The target is a RidA family protein from Nonomuraea: MMKRINPDELHKTPGYHHVTIVEAGRTAFLAGQCPLDQTGAIVGPGDLDAQIDQVAANALAALEAAGARPEHVVRSVIYVVSGDSSVLGSAWRRLNDSVIAPAFTTASTLLGVAQLGFSGQLVEVDLTAALPN

The starting binder is a nanobody (VHH): QVQLVESGGGLVQAGGSLRLSCAASGSVSSVNFWGWYRQAPGKQRDFLAVIMTDGGASYADSVKGRFTISRDNAKNTAYLQMNSLKVEDTAVYYCAAVILRGGVKLYWGQGTQVTVSS

Modelled complex:
């Protein structure tokens, strides 16, 4: 169903894979998950780690709604409001220790950005999942 | 407020088995997702397993085939069956719970020590 490939010619990754191949089937595209509660308020203002934890929990809820689990994620994009690569590295590690940690073993992109869409938002995670047949 | 209490930790010889439990109490709705984690001294916390509402589970590669997460919804409890234990499995083990009623809320337990001796 899913094949993860790291060609020897490319750098050794910190957990993701350079290539993820999926067979034809149903694909779920999740909206970017934000660290908002049900009322639309930021959980953990000024606290990147608290926002990461909330984004991971929100993403887990969105995955279940699609009939998927973190192991079905084939692509992730991670956005962090920071110009500091050490902050990005910290966010990567915390996501890899989160309730959706298996999601980050496939193709992934990690970006520092100037701003995200909600005031006070420091992190957003965009997931794509291949649904089981 | 929801409280999670882990139990079942202790000392076990390498190759042995333990079963951890995590019970949710307090003003708690049914737990939707459960997770298990561990932290060895001087190391960062590691993800081990997560179980979805329907019982579908995902595992860290390091424990696939040795550890099994399960749940008992009537008791609001999750379990981690740990088989073929290694010295490297020595850590404090934590559970997590995600409750969706009233919004997505994440809770952590206080941990239980597992020590694997050679």
């Amino acid at each position: 169903m899913m094949k993860r490939i790291n060609p020897d010619e490319l750098h050794k990754t910190p957990g993701y894979h350079h290539v993820t191949i999926v067979e034809a089937g149903r694909t779920a595209f999740l909206a970017g998950q934000c660290p908002l509660d049900q009322t639309g308020a930021i959980v953990g203002p000024g606290d990147l780690d608290a926002q990461i934890d909330q984004v991971a929990a929100n993403a887990l809820a969105a995955l279940e709604a699609a009939g998927a689990r973190p192991e079905h994620v084939v692509r992730s994009v991670i956005y962090v409001v920071s110009g500091d690569s050490s902050v990005l590295g910290s966010a990567w590690r915390r996501l890899n220790d989160s309730v959706i940690a298996p999601a980050f073993t496939t193709a992934s992109t990690l970006l520092g950005v100037a701003q995200l869409g909600f005031s006070g938002q420091l992190v957003e995670v965009d997931l794509t999942a291949a649904l089981p047949n | 407020q929801v409280q999670l209490v882990e139990s079942g930790g202790g000392l076990v010889q390498a190759g042995g088995s333990l079963r951890l439990s995590c019970a949710a109490s307090g003003s708690v709705s049914s737990v939707n997702f459960w997770g298990w984690y561990r932290q060895a001294p001087g190391k960062q916390r590691d993800f081990l397993a997560v179980i979805m509402t329907d019982g579908g589970a995902s595992y860290a590669d390091s424990v696939k085939g040795r550890f099994t997460i399960s749940r008992d919804n009537a008791k609001n409890t999750a379990y981690l069956q740990m088989n073929s234990l290694k010295v490297e499995d020595t850590a404090v083990y934590y559970c997590a719970a995600v409750i969706l009623r009233g919004g997505v809320k994440l809770y952590w337990g206080q941990g239980t020590q597992v020590t694997v001796s050679s």

The site centres on a target helix bearing Gln54, Ala57, Asn58, Leu60, Ala61 and Glu64, flanked by stretches around Gln38, Pro70 and Val99. The nanobody meets it with its binding loops, CDR1 to CDR3, and part of its framework. Numbering runs sequentially along each chain, without an antibody scheme.

All structures and binding effects here are computed, not measured, and may be mistaken. Each candidate is made from the best design so far, the incumbent, and compared with it.

## Candidate 1

If the binder takes the substitution glycine 103 to histidine, is the complex more or less stable? It is predicted to be more stable, and this candidate becomes the incumbent.

In CDR3, Gly103 offers only a backbone hydrogen bond to target Gln38. His103 instead hydrogen-bonds to target Asp37, rests against Asp37 and Val43, and makes a backbone bond to Gln54. Binder Lys105 also takes over Val104's bond to that glutamine. The added side chain probably anchors the loop.

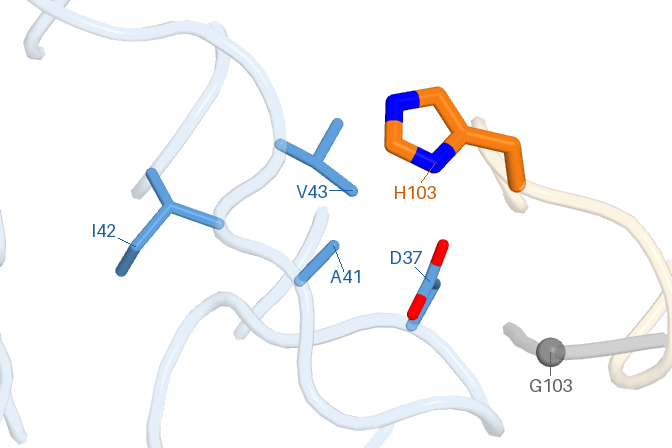
Glycine 103 to histidine, with the old binder laid onto the new pose, shows the old residue in gray, the new in orange, and target Asp37 and Val43 in blue. Each close-up shows one of several predicted models, with close polar atoms joined by dashes; the text goes by what most predictions agree on, which may be fewer bonds.

## Candidate 2

Would you agree that leucine 100 to tryptophan with leucine 106 to phenylalanine makes a better binder? The prediction disagrees: binding is far worse.

Trp100 extends from target Ala61 to Ala57 and Asn58, while Phe106 keeps target Asp53 and adds Val99. But binder Val98 leaves target Ala57, and binder His103 and Ser58 lose hydrogen bonds. The larger rings seem to gain contact at their neighbours' expense.

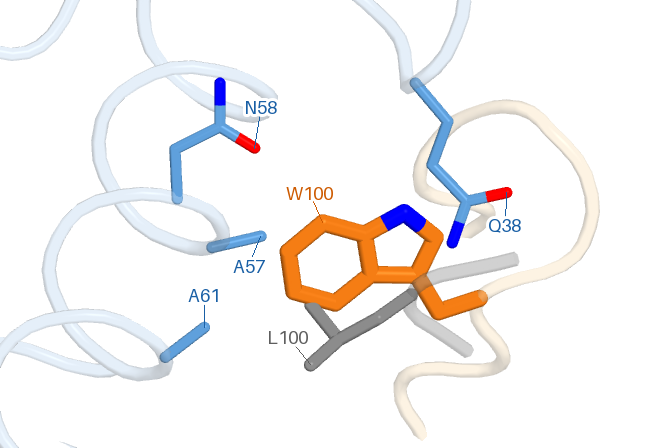
Leucine 100 to tryptophan is shown with target Ala57, Asn58 and Ala61.

## Candidate 3

What do phenylalanine 33 to leucine and leucine 106 to isoleucine mean for binding? Predicted binding is reduced.

In CDR1, Phe33 covers target Leu60, Ala61 and Glu64; Leu33 keeps only Leu60 and picks up Val99. Ile106 adds target Ala57 and Val99. The pose shifts and hydrogen bonds rearrange, perhaps because the ring helps seat the helix, though neither substitution is tested alone.

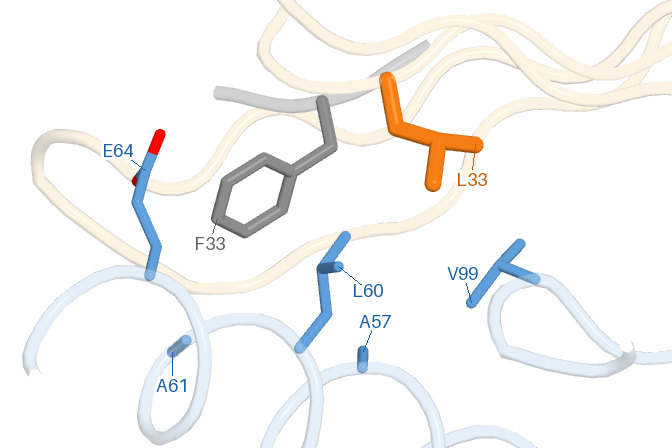
Phenylalanine 33 to leucine appears beside target Leu60, Ala61, Glu64 and Val99.

## Candidate 4

Does leucine 100 to isoleucine leave the complex more or less stable? The modelled complex is far less stable.

Binder Leu100 sits against target Ala61, which Ile100 only grazes. Binder His103 also loses its hydrogen bonds to target Asp37 and Gln54. Isoleucine is just as large but branches nearer the backbone, so shape appears to matter here.

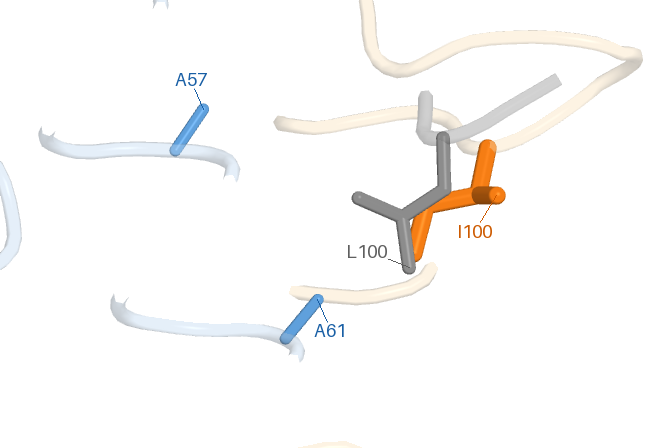
Leucine 100 to isoleucine is drawn with target Ala57 and Ala61.

## Candidate 5

Is it fair to say that valine 50 to glycine with serine 58 to threonine improves the binder? No, it is predicted to bind far worse.

In CDR2, Val50 touches target Leu60 and Ser58 hydrogen-bonds to target Glu71. The candidate has no reliable pose, so its contacts are unknown. Glycine could leave a hydrophobic gap, but threonine may share the blame.

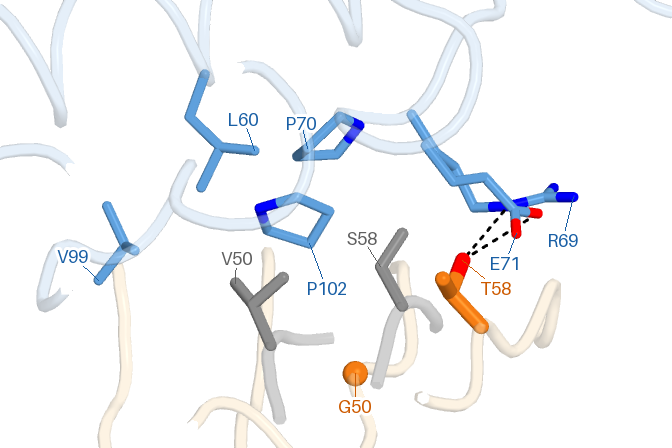
Valine 50 to glycine and serine 58 to threonine appear with target Leu60, Pro70 and Glu71.

## Candidate 6

How would you sum up the effect of valine 98 to leucine? Computed binding is greatly reduced.

Either side chain at this CDR3 position reaches target Ala57. With leucine, however, binder His103 loses its hold on target Asp37, and binder Ser58 its bond to target Glu71. The extra carbon may prop the surfaces apart.

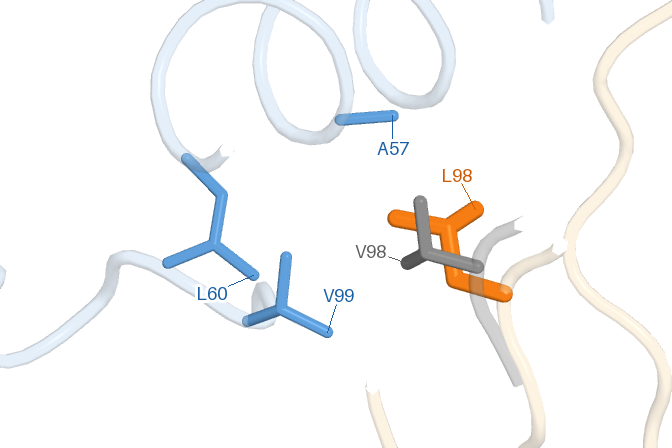
Valine 98 to leucine is shown near target Ala57, Leu60 and Val99.

## Candidate 7

With leucine 100 to phenylalanine, does the complex gain or lose stability? It is predicted to lose a great deal.

Phe100 still meets target Ala61, but binder Val98 leaves target Ala57, and binder His103 loses its bond to target Asp37 and its contact with Val43. As with tryptophan, an aromatic ring seems to unsettle the loop.

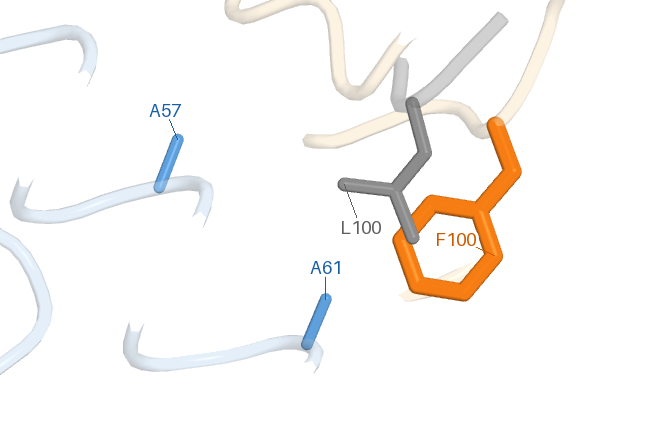
Leucine 100 to phenylalanine appears beside target Ala57 and Ala61.

## Candidate 8

Would you accept that glycine 56 to isoleucine gives a better binder? The prediction says it binds far worse.

Gly56 in CDR2 only brushes target Arg69, yet the candidate cannot be placed with confidence. Contacts do not explain this; the loop may need a backbone shape that glycine adopts easily.

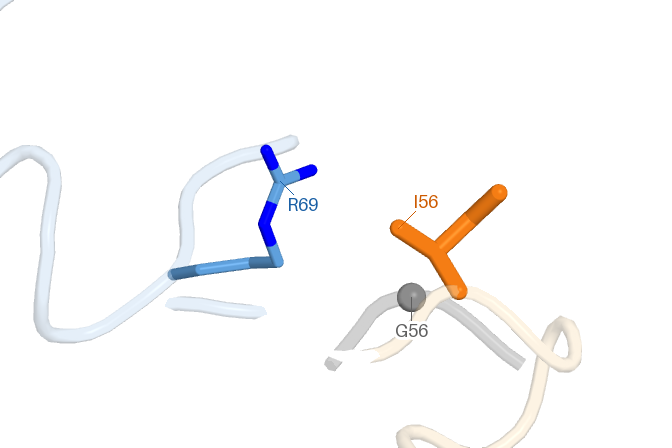
Glycine 56 to isoleucine is drawn with target Arg69.

## Candidate 9

What is the consequence of histidine 103 to isoleucine? Predicted binding falls sharply.

His103 engages target Asp37, Val43 and Gln54, whereas Ile103 finds no lasting partner. Binder Lys105 also lets go of the target helix. Hydrophobic bulk apparently cannot replace a ring that both packs and hydrogen-bonds.

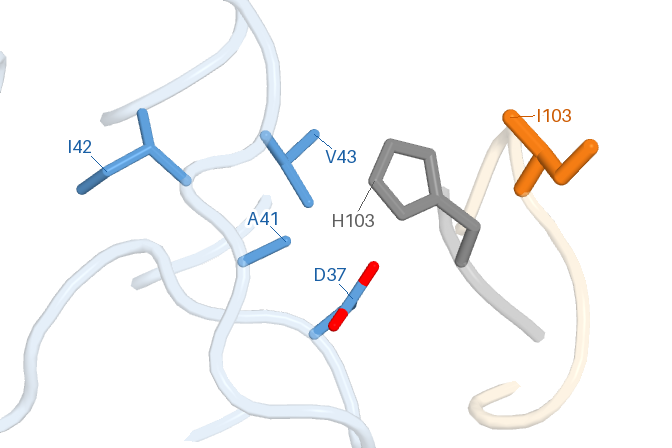
Histidine 103 to isoleucine is shown with target Asp37 and Val43.

## Candidate 10

If aspartate 54 to glutamine goes into the binder, is the complex more or less stable? It is predicted to be about equally stable, so the incumbent stays.

Asp54 in CDR2 lies near target Glu64, another negative charge. The neutral glutamine removes that pairing but hardly reaches Glu64, and the result suggests the repulsion costs little.

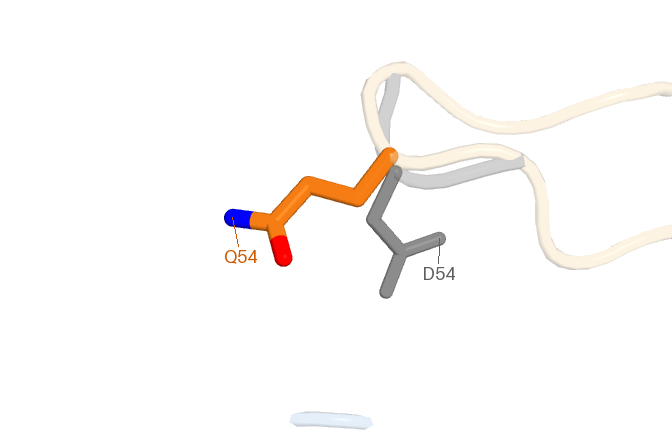
Aspartate 54 to glutamine is shown with no target residue close enough to draw.

## Candidate 11

Do you agree that methionine 52 to arginine strengthens binding? The prediction is instead for far weaker binding.

Met52 in CDR2 nestles among target Leu60, Glu64 and Arg69; with arginine, no trustworthy pose emerges. Although Glu64 offers an opposite charge, this niche probably suits a flexible nonpolar chain, and target Arg69 could repel the newcomer.

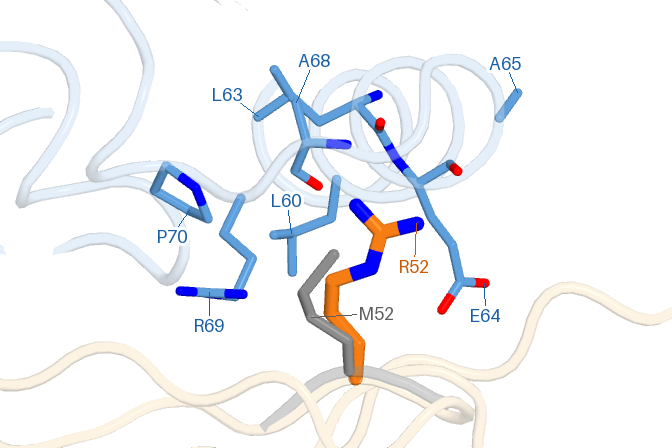
Methionine 52 to arginine is laid onto the earlier pose beside target Leu60, Glu64 and Arg69.

## Candidate 12

What does lysine 105 to aspartate do to binding? It greatly reduces the modelled binding.

In CDR3, Lys105 lies along target Gln54, Ala57 and Asn58, with a backbone bond to Gln54 and a hydrogen bond to Asn58. Asp105 holds none of these, and binder His103 loosens too. Aspartate is probably too short, and its charge may be unwelcome near target Asp37.

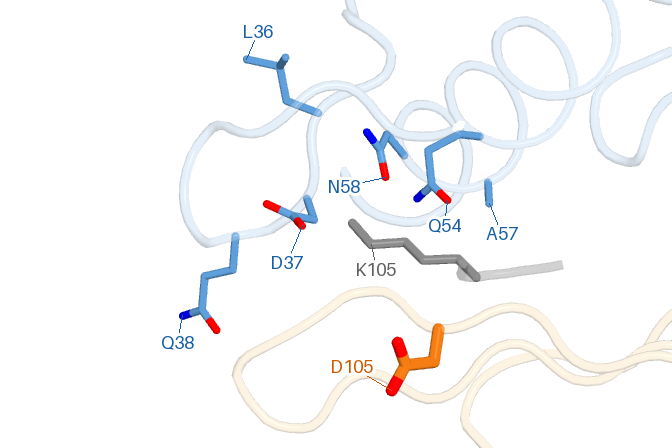
Lysine 105 to aspartate appears with target Asp37, Gln54 and Asn58.

## Candidate 13

Do glycine 56 to isoleucine and glycine 102 to serine make the complex more or less stable? It is expected to be far less stable.

These binder glycines only skim target Arg69 and Asp37 respectively, and the candidate has no dependable pose. Ile56 alone already has that effect, so little can be learned about Ser102.

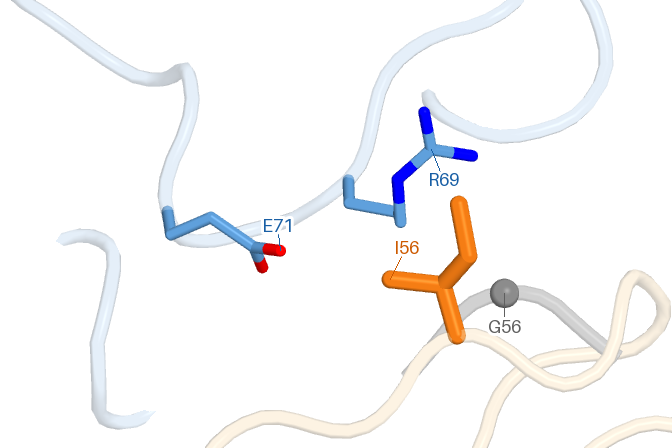
Glycine 56 to isoleucine is shown near target Arg69 and Glu71.

## Candidate 14

Would you agree that aspartate 54 to histidine with lysine 105 to arginine makes a better binder? The prediction agrees, and both substitutions join His103 in the new incumbent.

His54 removes the like charge near target Glu64 while scarcely touching it. Arg105 keeps lysine's bonds to target Gln54 and Asn58, though it packs only against Gln54. The contacts do not clearly explain the gain. Since glutamine at binder position 54 changes little, arginine is a plausible contributor, but neither substitution is isolated.

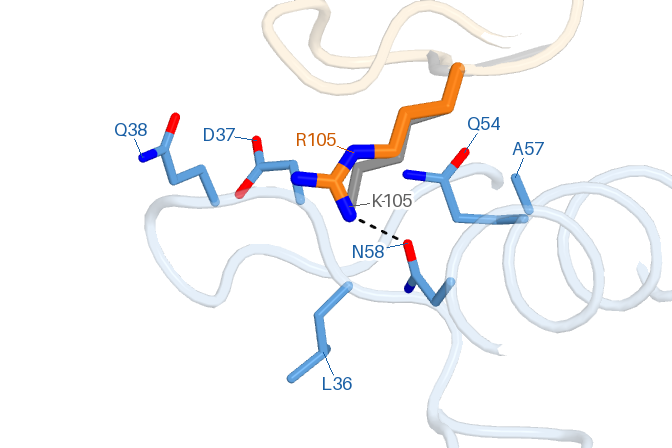
Lysine 105 to arginine is drawn with target Asp37, Gln54 and Asn58.

## Candidate 15

How does binding respond to methionine 52 to asparagine with threonine 53 to tyrosine? It is predicted to drop steeply.

Asn52 trades methionine's packing for a hydrogen bond to target Glu64, while Tyr53 gives up threonine's bonds to that residue and settles on nothing else. Binder Val50 and Phe47 also lose target Leu60 and Val99 respectively. The new bond seems poor compensation.

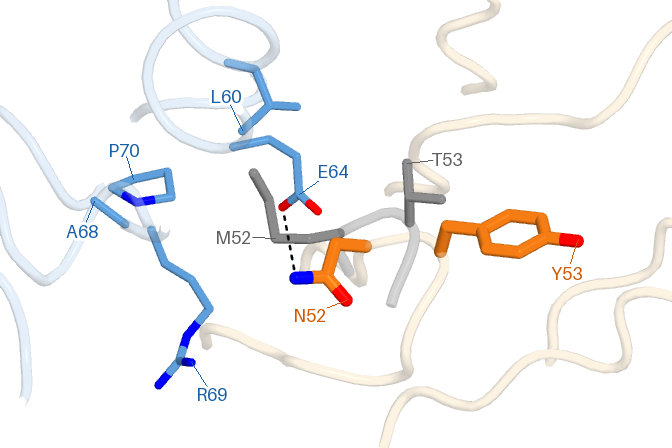
Methionine 52 to asparagine and threonine 53 to tyrosine appear with target Leu60, Glu64 and Arg69.

## Candidate 16

If the binder takes alanine 57 to lysine, does stability rise or fall? The computed stability of the complex falls.

The backbone hydrogen bond from this CDR2 position to target Arg69 survives, but lysine adds no contact, and binder Val50 leaves target Leu60 and Pro70. A long positive side chain near Arg69 may nudge the loop away.

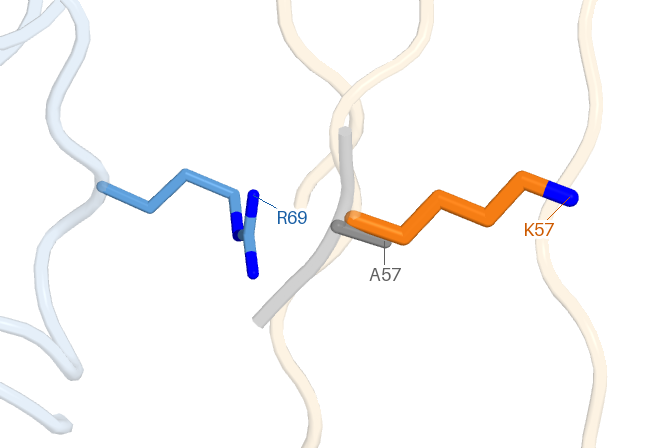
Alanine 57 to lysine is shown beside target Arg69.

## Candidate 17

Is it fair to expect a better binder from phenylalanine 33 to valine with valine 104 to phenylalanine? No, predicted binding is far worse.

Val33 removes the ring covering target Leu60, Ala61 and Glu64, while Phe104 adds bulk where valine lightly touches target Val43 and Gln54. No credible pose results, and either substitution could be responsible.

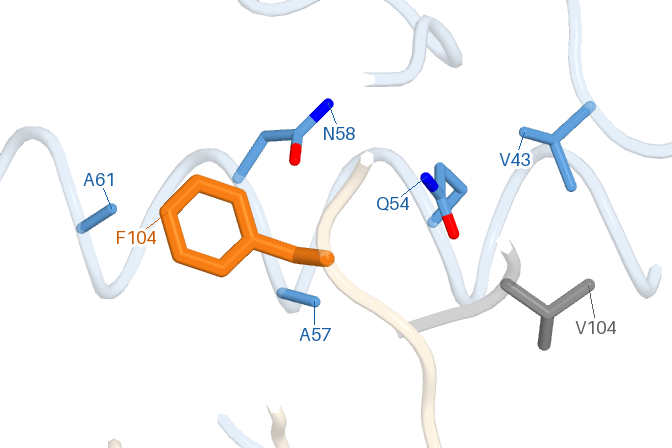
Valine 104 to phenylalanine is laid onto the earlier pose near target Val43, Gln54 and Ala57.

## Candidate 18

How would you sum up arginine 105 to isoleucine? Predicted binding is much reduced.

Ile105 loses arginine's bonds to target Gln54 and Asn58 and makes no persistent contact. Binder Val104 engages the helix instead, while binder His103 loses its bond to target Asp37 and its packing against Val43. Together with the aspartate result, this suggests that position 105 needs a long, positive side chain.

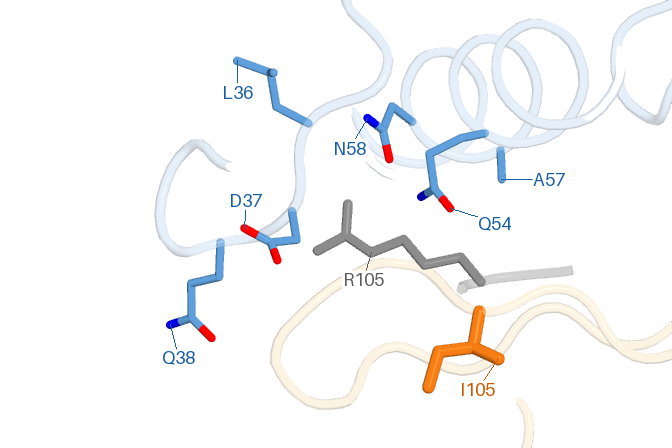
Arginine 105 to isoleucine is drawn with target Asp37, Gln54 and Asn58.

## What the predictions favor

The best design is candidate 14, carrying His54, His103 and Arg105, and it is predicted to bind far better than the starting nanobody.

Its sequence is: QVQLVESGGGLVQAGGSLRLSCAASGSVSSVNFWGWYRQAPGKQRDFLAVIMTHGGASYADSVKGRFTISRDNAKNTAYLQMNSLKVEDTAVYYCAAVILRGHVRLYWGQGTQVTVSS

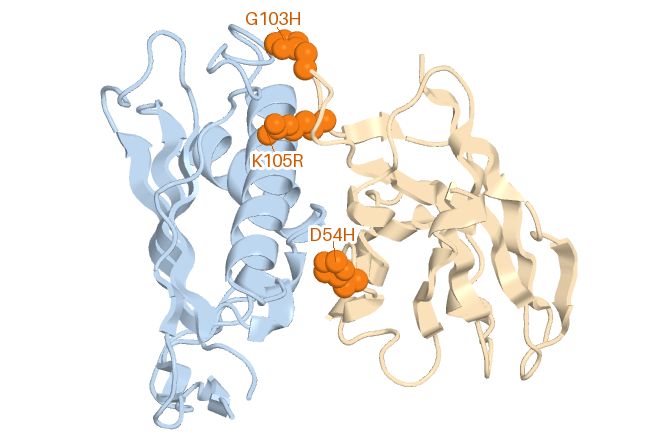
The final complex shows the target in pale blue and the binder in pale orange, with the substituted His54, His103 and Arg105 as orange spheres.

The predictions favor a closely fitted hydrophobic centre. Binder Phe33, Val50, Met52, Val98 and Leu100 cover target Ala57, Leu60 and Ala61, while framework Tyr37 and Phe47 meet the stretch around target Val99. Opposite the target's alanines, modest aliphatic side chains of a particular shape fare best: valine at 98 and leucine at 100.

Around that centre, they favor hydrogen-bonding partners: binder Thr53 for target Glu64, Ser58 for target Glu71, His103 for target Asp37, and a long, positive residue at 105 for target Gln54 and Asn58. Binder position 54 accepts several polar side chains.

They discourage extra bulk or altered branching at binder positions 98 and 100, a positive charge at 52 or 57, isoleucine at 56, 103 or 105, and aspartate at 105. Shrinking Phe33 or Val50 also looks risky, though that evidence comes only from paired substitutions. A substitution that keeps its own contact can still cost those of its neighbours, so each is best judged across the whole interface.